Target, amidophosphoribosyltransferase from Flavobacteriales (possibly a single domain): MLKNLLKLLFPTLCYGCNSLLLNNEKMLCATCIHNLPYTNHHLLEMNHVKGKFYGIIDIQFASSMLYFQNNGIVQRLIHQLKYKGKQEIGTYLAENYALDLKDIDNKYKFDLIIPVPLHPKKIKKRGYNQVETFCLTLSKALQISYNSEILFRKNNSKTQTRKNKNERFENTESFFDVIFDETFHGKHFLLVDDVITTGATIESCVKALLKIPNAKVSVITIAYTQS

Starting minibinder, 79 residues: MIKELIKIAEEFLKEYQKTKDEYVLMKLNRVLINIAFLIAQENPKLKSTVDKIRIEIYEAVTKKDTKAFGKIIEKFKKL

Predicted structure:
């Protein structure tokens, strides 16, 4: 009785569709859970993410968890994660994706989870990296160390970038760099981002990580955008 | 990709029939929904047909009805 009265005053709404949640539902209603657009990339020898980098850059494993669609459930979840402070969405998604990734980790043996660093301007505005809870939850579930410091976004001084015109054209993709010591040699890094579109950001991050001697890099994202 | 996912769905259905493992049922559901999504994307004319099949998938998961899953997979093969 008290719980029913509290639900009338303070309803718990599905993050996917805004329907009222049942007592046994957390964050998403059963209909939204059933209809989550899983890619199943981790089950496929070749998938959309790996295909973006085939023949371009050396990536061991690549997968997105979900399809991103305009006006879809995944867009609404990511919007809330990015702009509404709902970091528990990252935790929820990672708890579910970790179940799929255990067999992948047994095969590839990831050593560190590395987030794509957020631009400093967005950190000031947003106050957090949107993939942080997703990464920390995967780190706990898979027992893989999390490191948010070795991969960083360069300060984009226009003067520095333009001092060398020929190198600037060839190095426009290199907006990321690494700081490391010998303890990171030979490690297999799992790079994590929220949404992959063209793959340009991922490619630049992978190139930076591959500067580490004998490094291997794999990639996951929460969502894949088809166009 | 759809053809490969249909084979994976068949493998998960066989595994579920043997083990009754709820995690396998969840994986089967995810693959079947994925197939439905991809068919509708590749052929928008089939969206109405696929939406009906998505309801059948939901009912089959809820009832844990392995015969229904078999029929659903056969429907996808014909599309």
């Amino acid at each position: 009785m008290l719980k029913n009265l509290l639900k009338l005053l303070f309803p718990t709404l599905c993050y996917g569709c805004n329907s009222l949640l049942l007592n046994n539902e957390k964050m998403l209603c059963a209909t939204c859970i059933h209809n989550l657009p899983y890619t199943n990339h981790h089950l496929l020898e070749m998938n959309h993410v790996k295909g973006k980098f085939y023949g371009i850059i050396d990536i061991q494993f690549a997968s997105s968890m979900l399809y991103f669609q305009n006006n879809g459930i995944v867009q609404r979840l990511i919007h809330q994660l990015k702009y509404k402070g709902k970091q528990e969405i990252g935790t929820y998604l990672a708890e579910n994706y970790a179940l799929d990734l255990k067999d992948i980790d047994n095969k590839y043996k990831f050593d560190l989870i590395i987030p794509v660093p957020l631009h400093p301007k967005k950190i000031k505005k947003r106050g957090y990296n949107q993939v942080e809870t997703f990464c920390l939850t995967l780190s706990k579930a898979l027992q893989i160390s999390y490191n948010s410091e070795i991969l960083f976004r360069k300060n984009n001084s226009k003067t520095q970038t333009r001092k060398n015109k020929n190198e600037r054209f060839e190095n426009t993709e290199s907006f990321f760099d690494v700081i490391f010591d010998e303890t990171f040699h030979g490690k297999h890094f799992l790079l994590v981002d929220d949404v992959i579109t063209t793959g340009a950001t991922i490619e630049s991050c992978v190139k930076a990580l591959l500067k580490i001697p004998n490094a291997k890099v794999s990639v996951i994202t929460i969502a894949y955008t088809q166009s | 990709m759809i053809k490969e996912l249909i084979k994976i769905a068949e493998e998960f259905l066989k595994e579920y029939q043997k083990t009754k493992d709820e995690y396998v049922l969840m994986k089967l559901n995810r693959v079947l929904i994925n197939i439905a999504f991809l068919i509708a994307q590749e052929n928008p004319k089939l969206k109405s047909t696929v939406d009906k099949i998505r309801i059948e998938i939901y009912e089959a998961v809820t009832k844990k009805d392995t015969k229904a899953f078999g029929k659903i997979i056969e429907k996808f093969k014909k599309l």

The site combines helices and loops. Binder helix 1 lies against target Leu43 and Leu44, helix 3 meets target His34 and Asn35, and helix 2 reaches from target Leu99 and Asp100, past Tyr38, to Tyr67 and Gln226. All structures and binding outcomes here are computed, not measured.

Step 1 makes Tyr23Lys, Asn29His, Val31Leu and Asn34Met in the binder. Tyr23 hydrogen-bonds to target Leu99 and Asp100, Asn29 to target His34, and Asn34 to target Thr39; Val31 grazes the surface. With these changes, the binder likely ranks far below the incumbent, the best design so far. No reliable pose emerges, perhaps because several polar contacts are disturbed together.

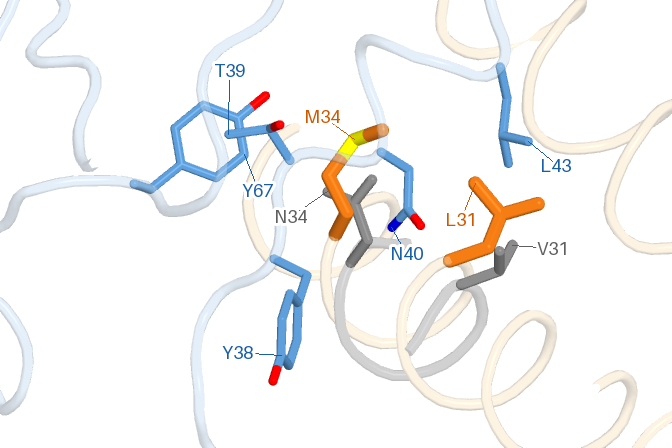
Asn34Met and Val31Leu near target Thr39, Asn40 and Leu43, with old side chains gray, new ones orange and target residues blue. Only one of the repeated predictions is pictured each time, with dashes for its possible hydrogen bonds; the discussion ignores those that don't recur across predictions.

Step 2 tries Ile8Phe, Asn29Gln, Leu38Tyr and Arg54Leu, replacing residues that touch target Leu43, His34, Tyr67 (lightly) and Asn35, respectively. Introduce these and you get a steep decline in predicted binding. The binder cannot be placed with confidence; added bulk or the loss of arginine's hydrogen bond could be responsible.

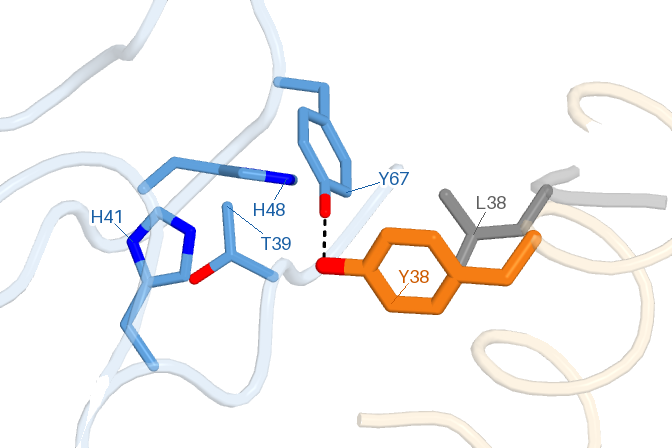
Leu38Tyr near target His48 and Tyr67.

Step 3 combines Glu4Leu, Leu5Val, Arg30Trp and Gln41Tyr. Glu4 and Leu5 rest on target Leu44, Arg30 engages target Tyr38, Asn40 and Asp100, and Gln41 hydrogen-bonds to target Gln226. This variant's modelled binding is much weaker than the incumbent's. Its pose is uncertain, but tryptophan cannot replace the salt bridge to target Asp100, a plausible cost.

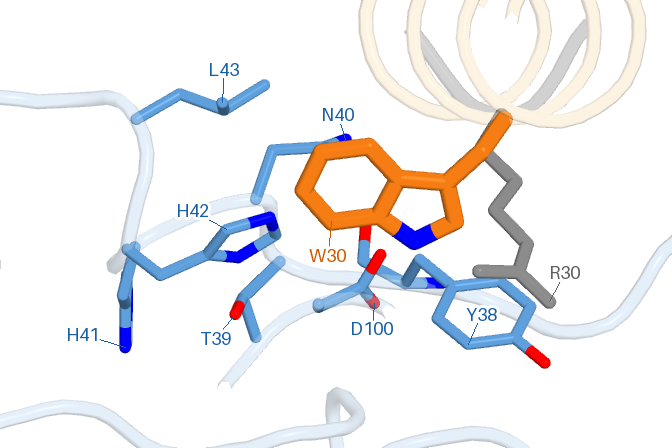
Arg30Trp, overlaid on the earlier pose, near target Tyr38 and Asp100.

Step 4 brings Leu5Ile, Met26Ile, Gln41Ile and Tyr58Met, where the old residues meet target Leu44, Leu99 (lightly), Gln226 and His34, respectively. In predicted binding, the advantage goes to the incumbent. Met58 still lies against target His34, but the isoleucines make little or no contact, suggesting that their branched side chains reach the target poorly.

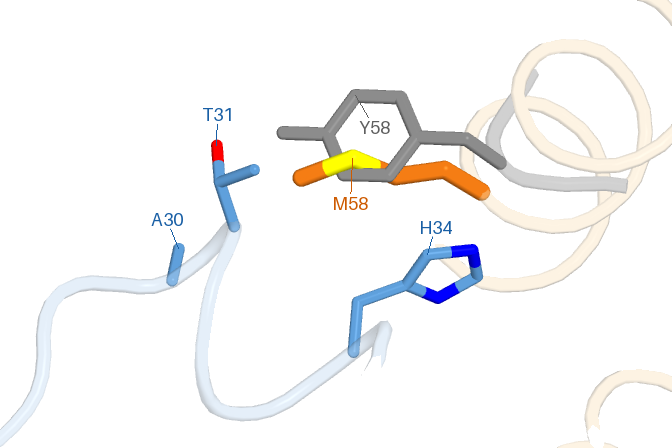
Tyr58Met beside target His34.

Step 5 pairs Glu4Asp with Phe12Trp, at positions resting on target Leu44 and Leu43. With this pair, the binder likely ranks far below the incumbent. Trp12 keeps its contact, while the shorter Asp4 only brushes target Leu44. Phe37 gains target Gln226, but binder Tyr23 and Arg30 lose hydrogen bonding, so the changes may shift how helix 2 sits.

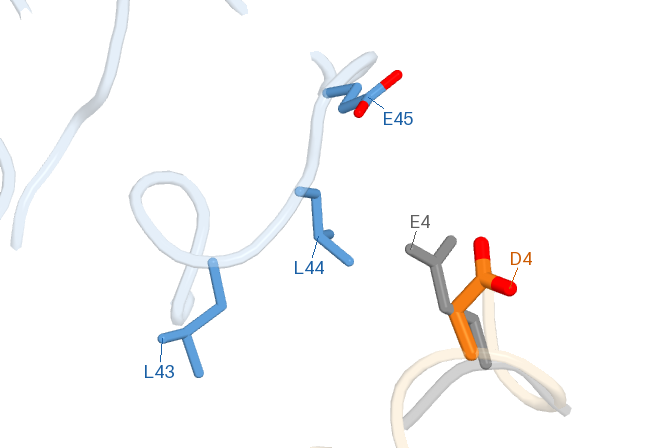
Glu4Asp beside target Leu44.

Step 6 makes Tyr16Phe, Asn29His, Arg30Lys and Tyr58Phe. Tyr16 has no stable target contact, Asn29 and Tyr58 meet target His34, and Arg30 bridges to target Asp100. Introduce these and predicted binding improves, so all four are carried forward. His29 both hydrogen-bonds to and packs against target His34, which Phe58 still touches. Lys30 keeps the salt bridge and trades a hydrogen bond with target Tyr38 for one with target Asn96. Binder Met26, Asn34 and Phe37 gain packing, although Tyr23 loses its bonds to target Asp100. Helix 2 may fit more closely, but no single change can be credited.

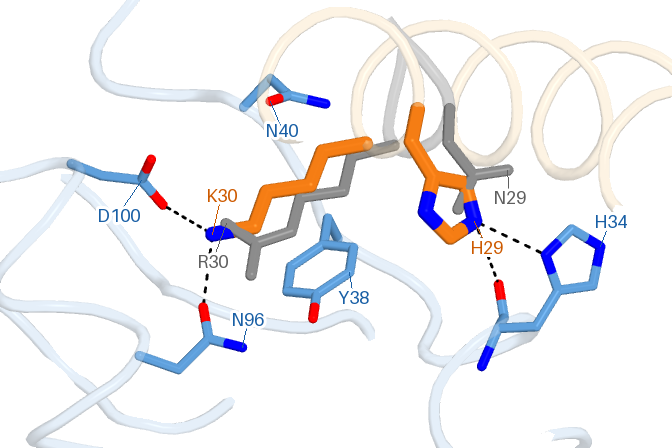
Arg30Lys and Asn29His among target His34, Tyr38, Asn96 and Asp100.

Step 7 tries Phe12Tyr, Lys30Ser, Asn34Tyr and Arg54Gln, at positions whose partners include target Leu43, Asp100, Thr39 and His34, respectively. This variant's computed binding is far weaker than the new incumbent's. No dependable pose results; serine cannot form the salt bridge, and tyrosine may crowd the target loop around Thr39.

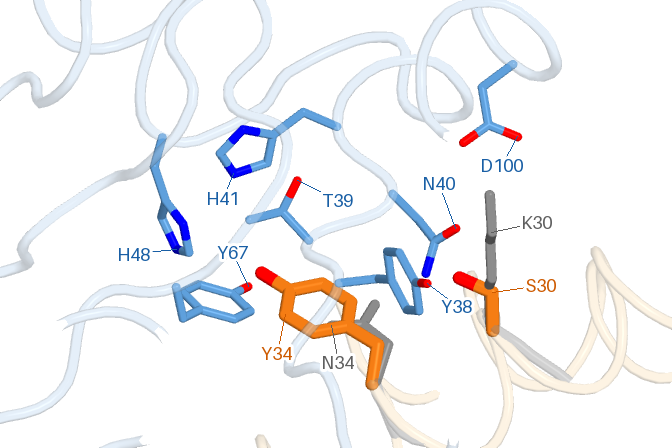
Lys30Ser and Asn34Tyr, overlaid on the earlier pose, near target Thr39 and Asp100.

Step 8 combines Glu4Lys, Ile8Met, Val31Ala and Ile57Val. Glu4, Ile8 and Ile57 lie against target Leu44, Leu43 and His34, while Val31 grazes target Asn40 and Leu43. The predicted advantage goes heavily to the incumbent. Met8 and Val57 keep their partners, but Lys4 loses steady contact and Ala31 brushes only target Asn40. Thinner packing may contribute, though it hardly explains so large a drop.

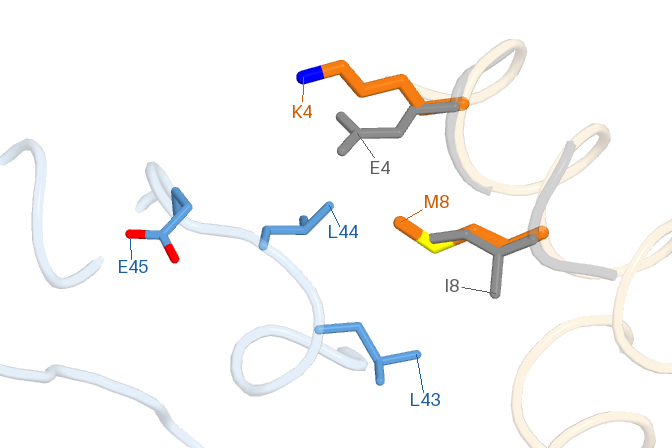
Ile8Met and Glu4Lys beside target Leu43 and Leu44.

Step 9 brings Glu4Asp, Phe12Val, Met26Lys and Lys30Gln, replacing partners of target Leu44, Leu43, Leu99 and Asp100, respectively. With these, the binder likely ranks far below the incumbent. Asp4, Val12 and Lys26 make little or no contact, and Gln30 retains only target Tyr38. Lost packing and the missing salt bridge probably outweigh contacts gained by binder Tyr23 and Lys27.

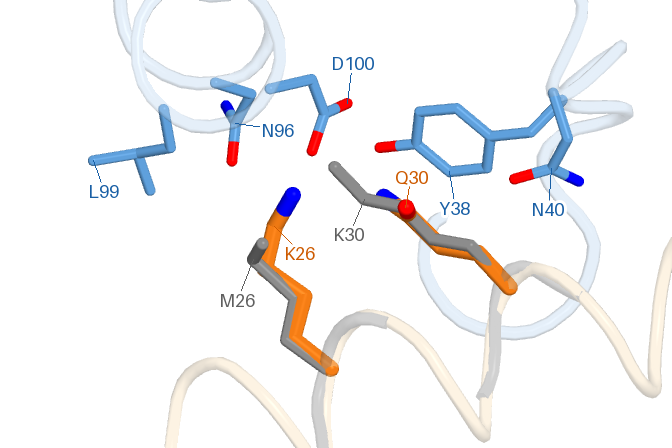
Lys30Gln and Met26Lys near target Tyr38, Leu99 and Asp100.

Step 10 makes Tyr23Met, Lys30Met, Phe37Tyr and Phe58Gln, where the old contacts include target Leu99, Asp100, Tyr67 and His34, respectively. Introduce these and you get a sharp fall in expected binding. The binder adopts a different pose, with Met30 against target Leu44, Tyr37 against target Met46, and Gln58 disengaged. Removing charge and aromatic packing together may destabilize the original arrangement.

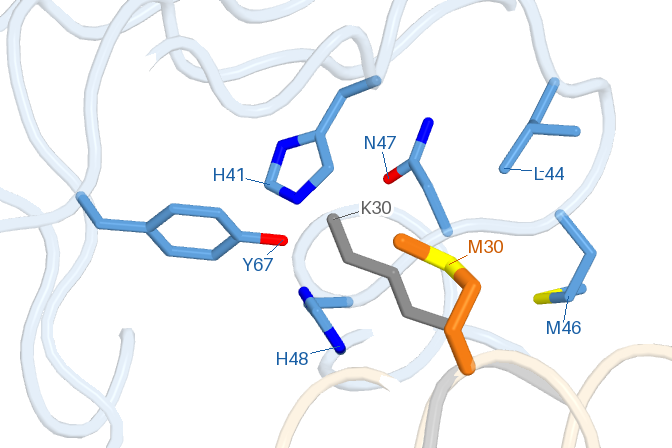
Lys30Met near target Leu44, Asn47 and His48, with the old binder overlaid on the new pose.

Step 11 tries Phe12Gly, Met26Trp, Phe37Asn and Ile57Thr, replacing hydrophobic partners of target Leu43, Leu99, Tyr67 and His34. This variant's predicted binding is much weaker than the incumbent's. Its placement is unresolved; lost nonpolar surface is a plausible cause, and glycine may also loosen helix 1.

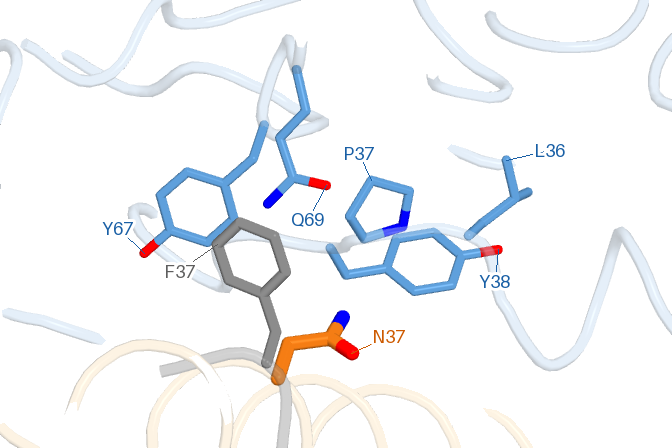
Phe37Asn near target Pro37, Tyr67 and Gln69.

Step 12 pairs Gln41Tyr with Phe58Met. Gln41 hydrogen-bonds to target Gln226, and Phe58 rests on target His34. In computed binding the result is roughly a tie, and the incumbent stays. Tyr41 now packs against target Gln226, apparently offsetting the lost bond, while Met58 preserves the histidine contact.

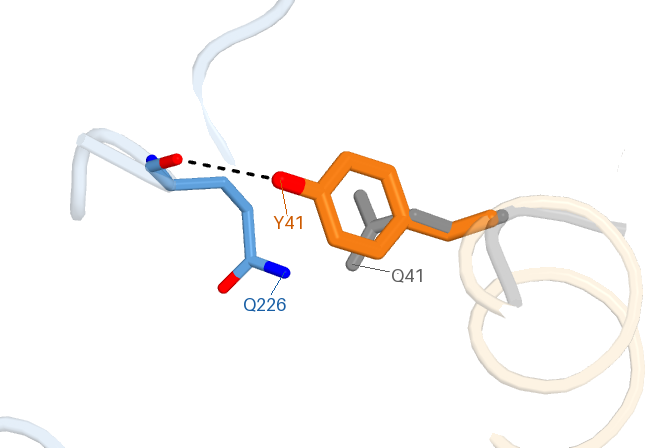
Gln41Tyr beside target Gln226.

Step 13 combines Lys30Thr, Ile33His, Phe37Gln and Phe58Ser. Lys30 pairs with target Asp100, Ile33 and Phe58 touch target His34, and Phe37 covers target Pro37, Tyr67 and Gln69. With these changes, the binder likely ranks far below the incumbent. No credible pose appears, probably because the salt bridge and several hydrophobic side chains disappear together.

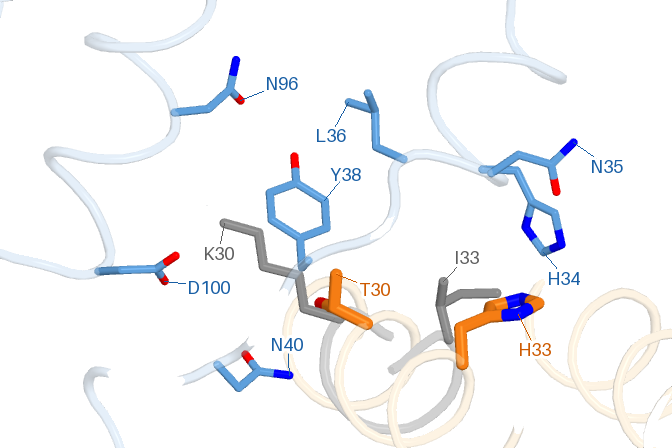
Lys30Thr and Ile33His near target His34, Tyr38 and Asp100.

Step 14 pairs Asn34Gly with Gln41Tyr. Binder Asn34 lies against target Tyr38 and Thr39, bonding to the latter's backbone, and Gln41 bonds to target Gln226. Introduce these and you get a large improvement in predicted binding, so both are kept. Gly34 only skims the target, Tyr41 rests on target Gln226, and Phe37 gains target Asn35. Removing a side chain may let helix 2 settle against the target loop. The tie in step 12 points toward the glycine, but neither change is tested alone.

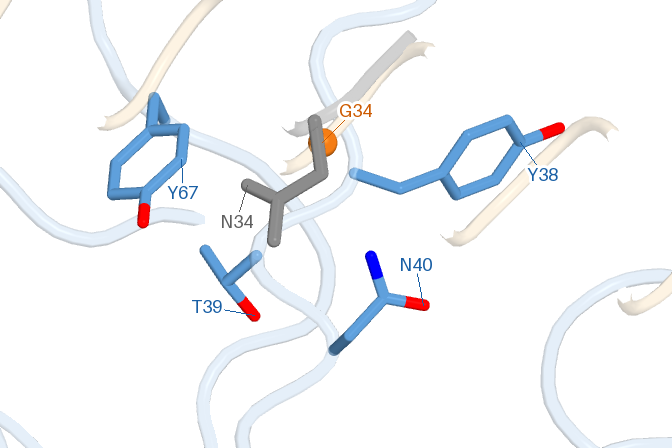
Asn34Gly near target Tyr38, Thr39 and Asn40.

Step 15 makes Lys30Gln, Gly34Ser, Phe37Asn and Leu38Ile. Lys30 bridges to target Asp100, Phe37 covers target Asn35, Pro37 and Tyr67, and Gly34 and Leu38 make only glancing contact. This variant's modelled binding is far weaker than the incumbent's. It has no trustworthy pose, and losing both the charge and the ring is a likely reason.

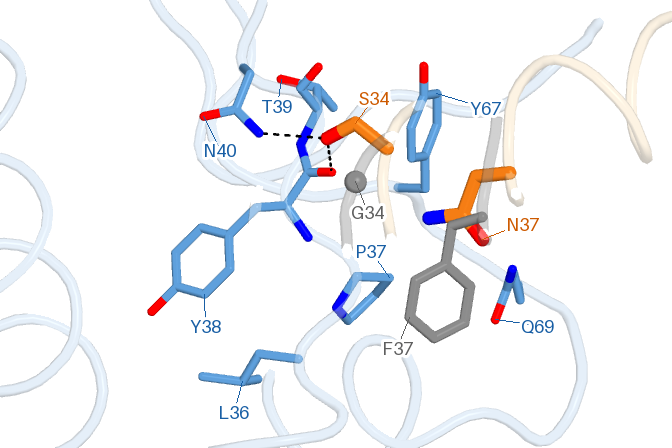
Phe37Asn and Gly34Ser near target Pro37, Tyr38 and Tyr67.

The best design overall comes from step 14 and is predicted to bind far better than the start. It carries Tyr16Phe, Asn29His, Arg30Lys, Asn34Gly, Gln41Tyr and Tyr58Phe.

Final sequence: MIKELIKIAEEFLKEFQKTKDEYVLMKLHKVLIGIAFLIAYENPKLKSTVDKIRIEIFEAVTKKDTKAFGKIIEKFKKL

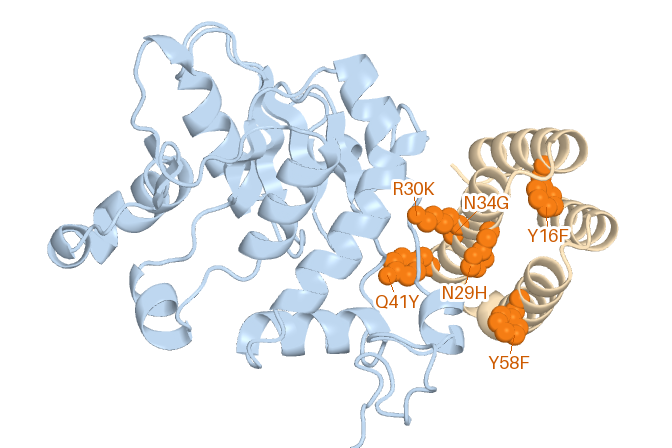
The final complex, with the target pale blue, the binder pale orange and side chains that differ from the start as orange spheres.

The predictions favor an interface centered on binder helix 2, although grouped changes make each preference an inference. They favor a positive charge at position 30 for target Asp100, histidine at 29 for target His34, glycine at 34 beside the target loop, and phenylalanine at 37 over target Pro37 and Tyr67. Binder Tyr23 and Met26 cover target Leu99, Tyr41 suits target Gln226, and position 58 appears to accept phenylalanine or methionine against target His34. They also favor keeping binder Glu4, Leu5, Ile8 and Phe12 against target Leu43 and Leu44, and Arg54 beside target Asn35. They weigh against a neutral residue at binder position 30, bulk at 34, small polar residues at 37, and thinner packing along helix 1.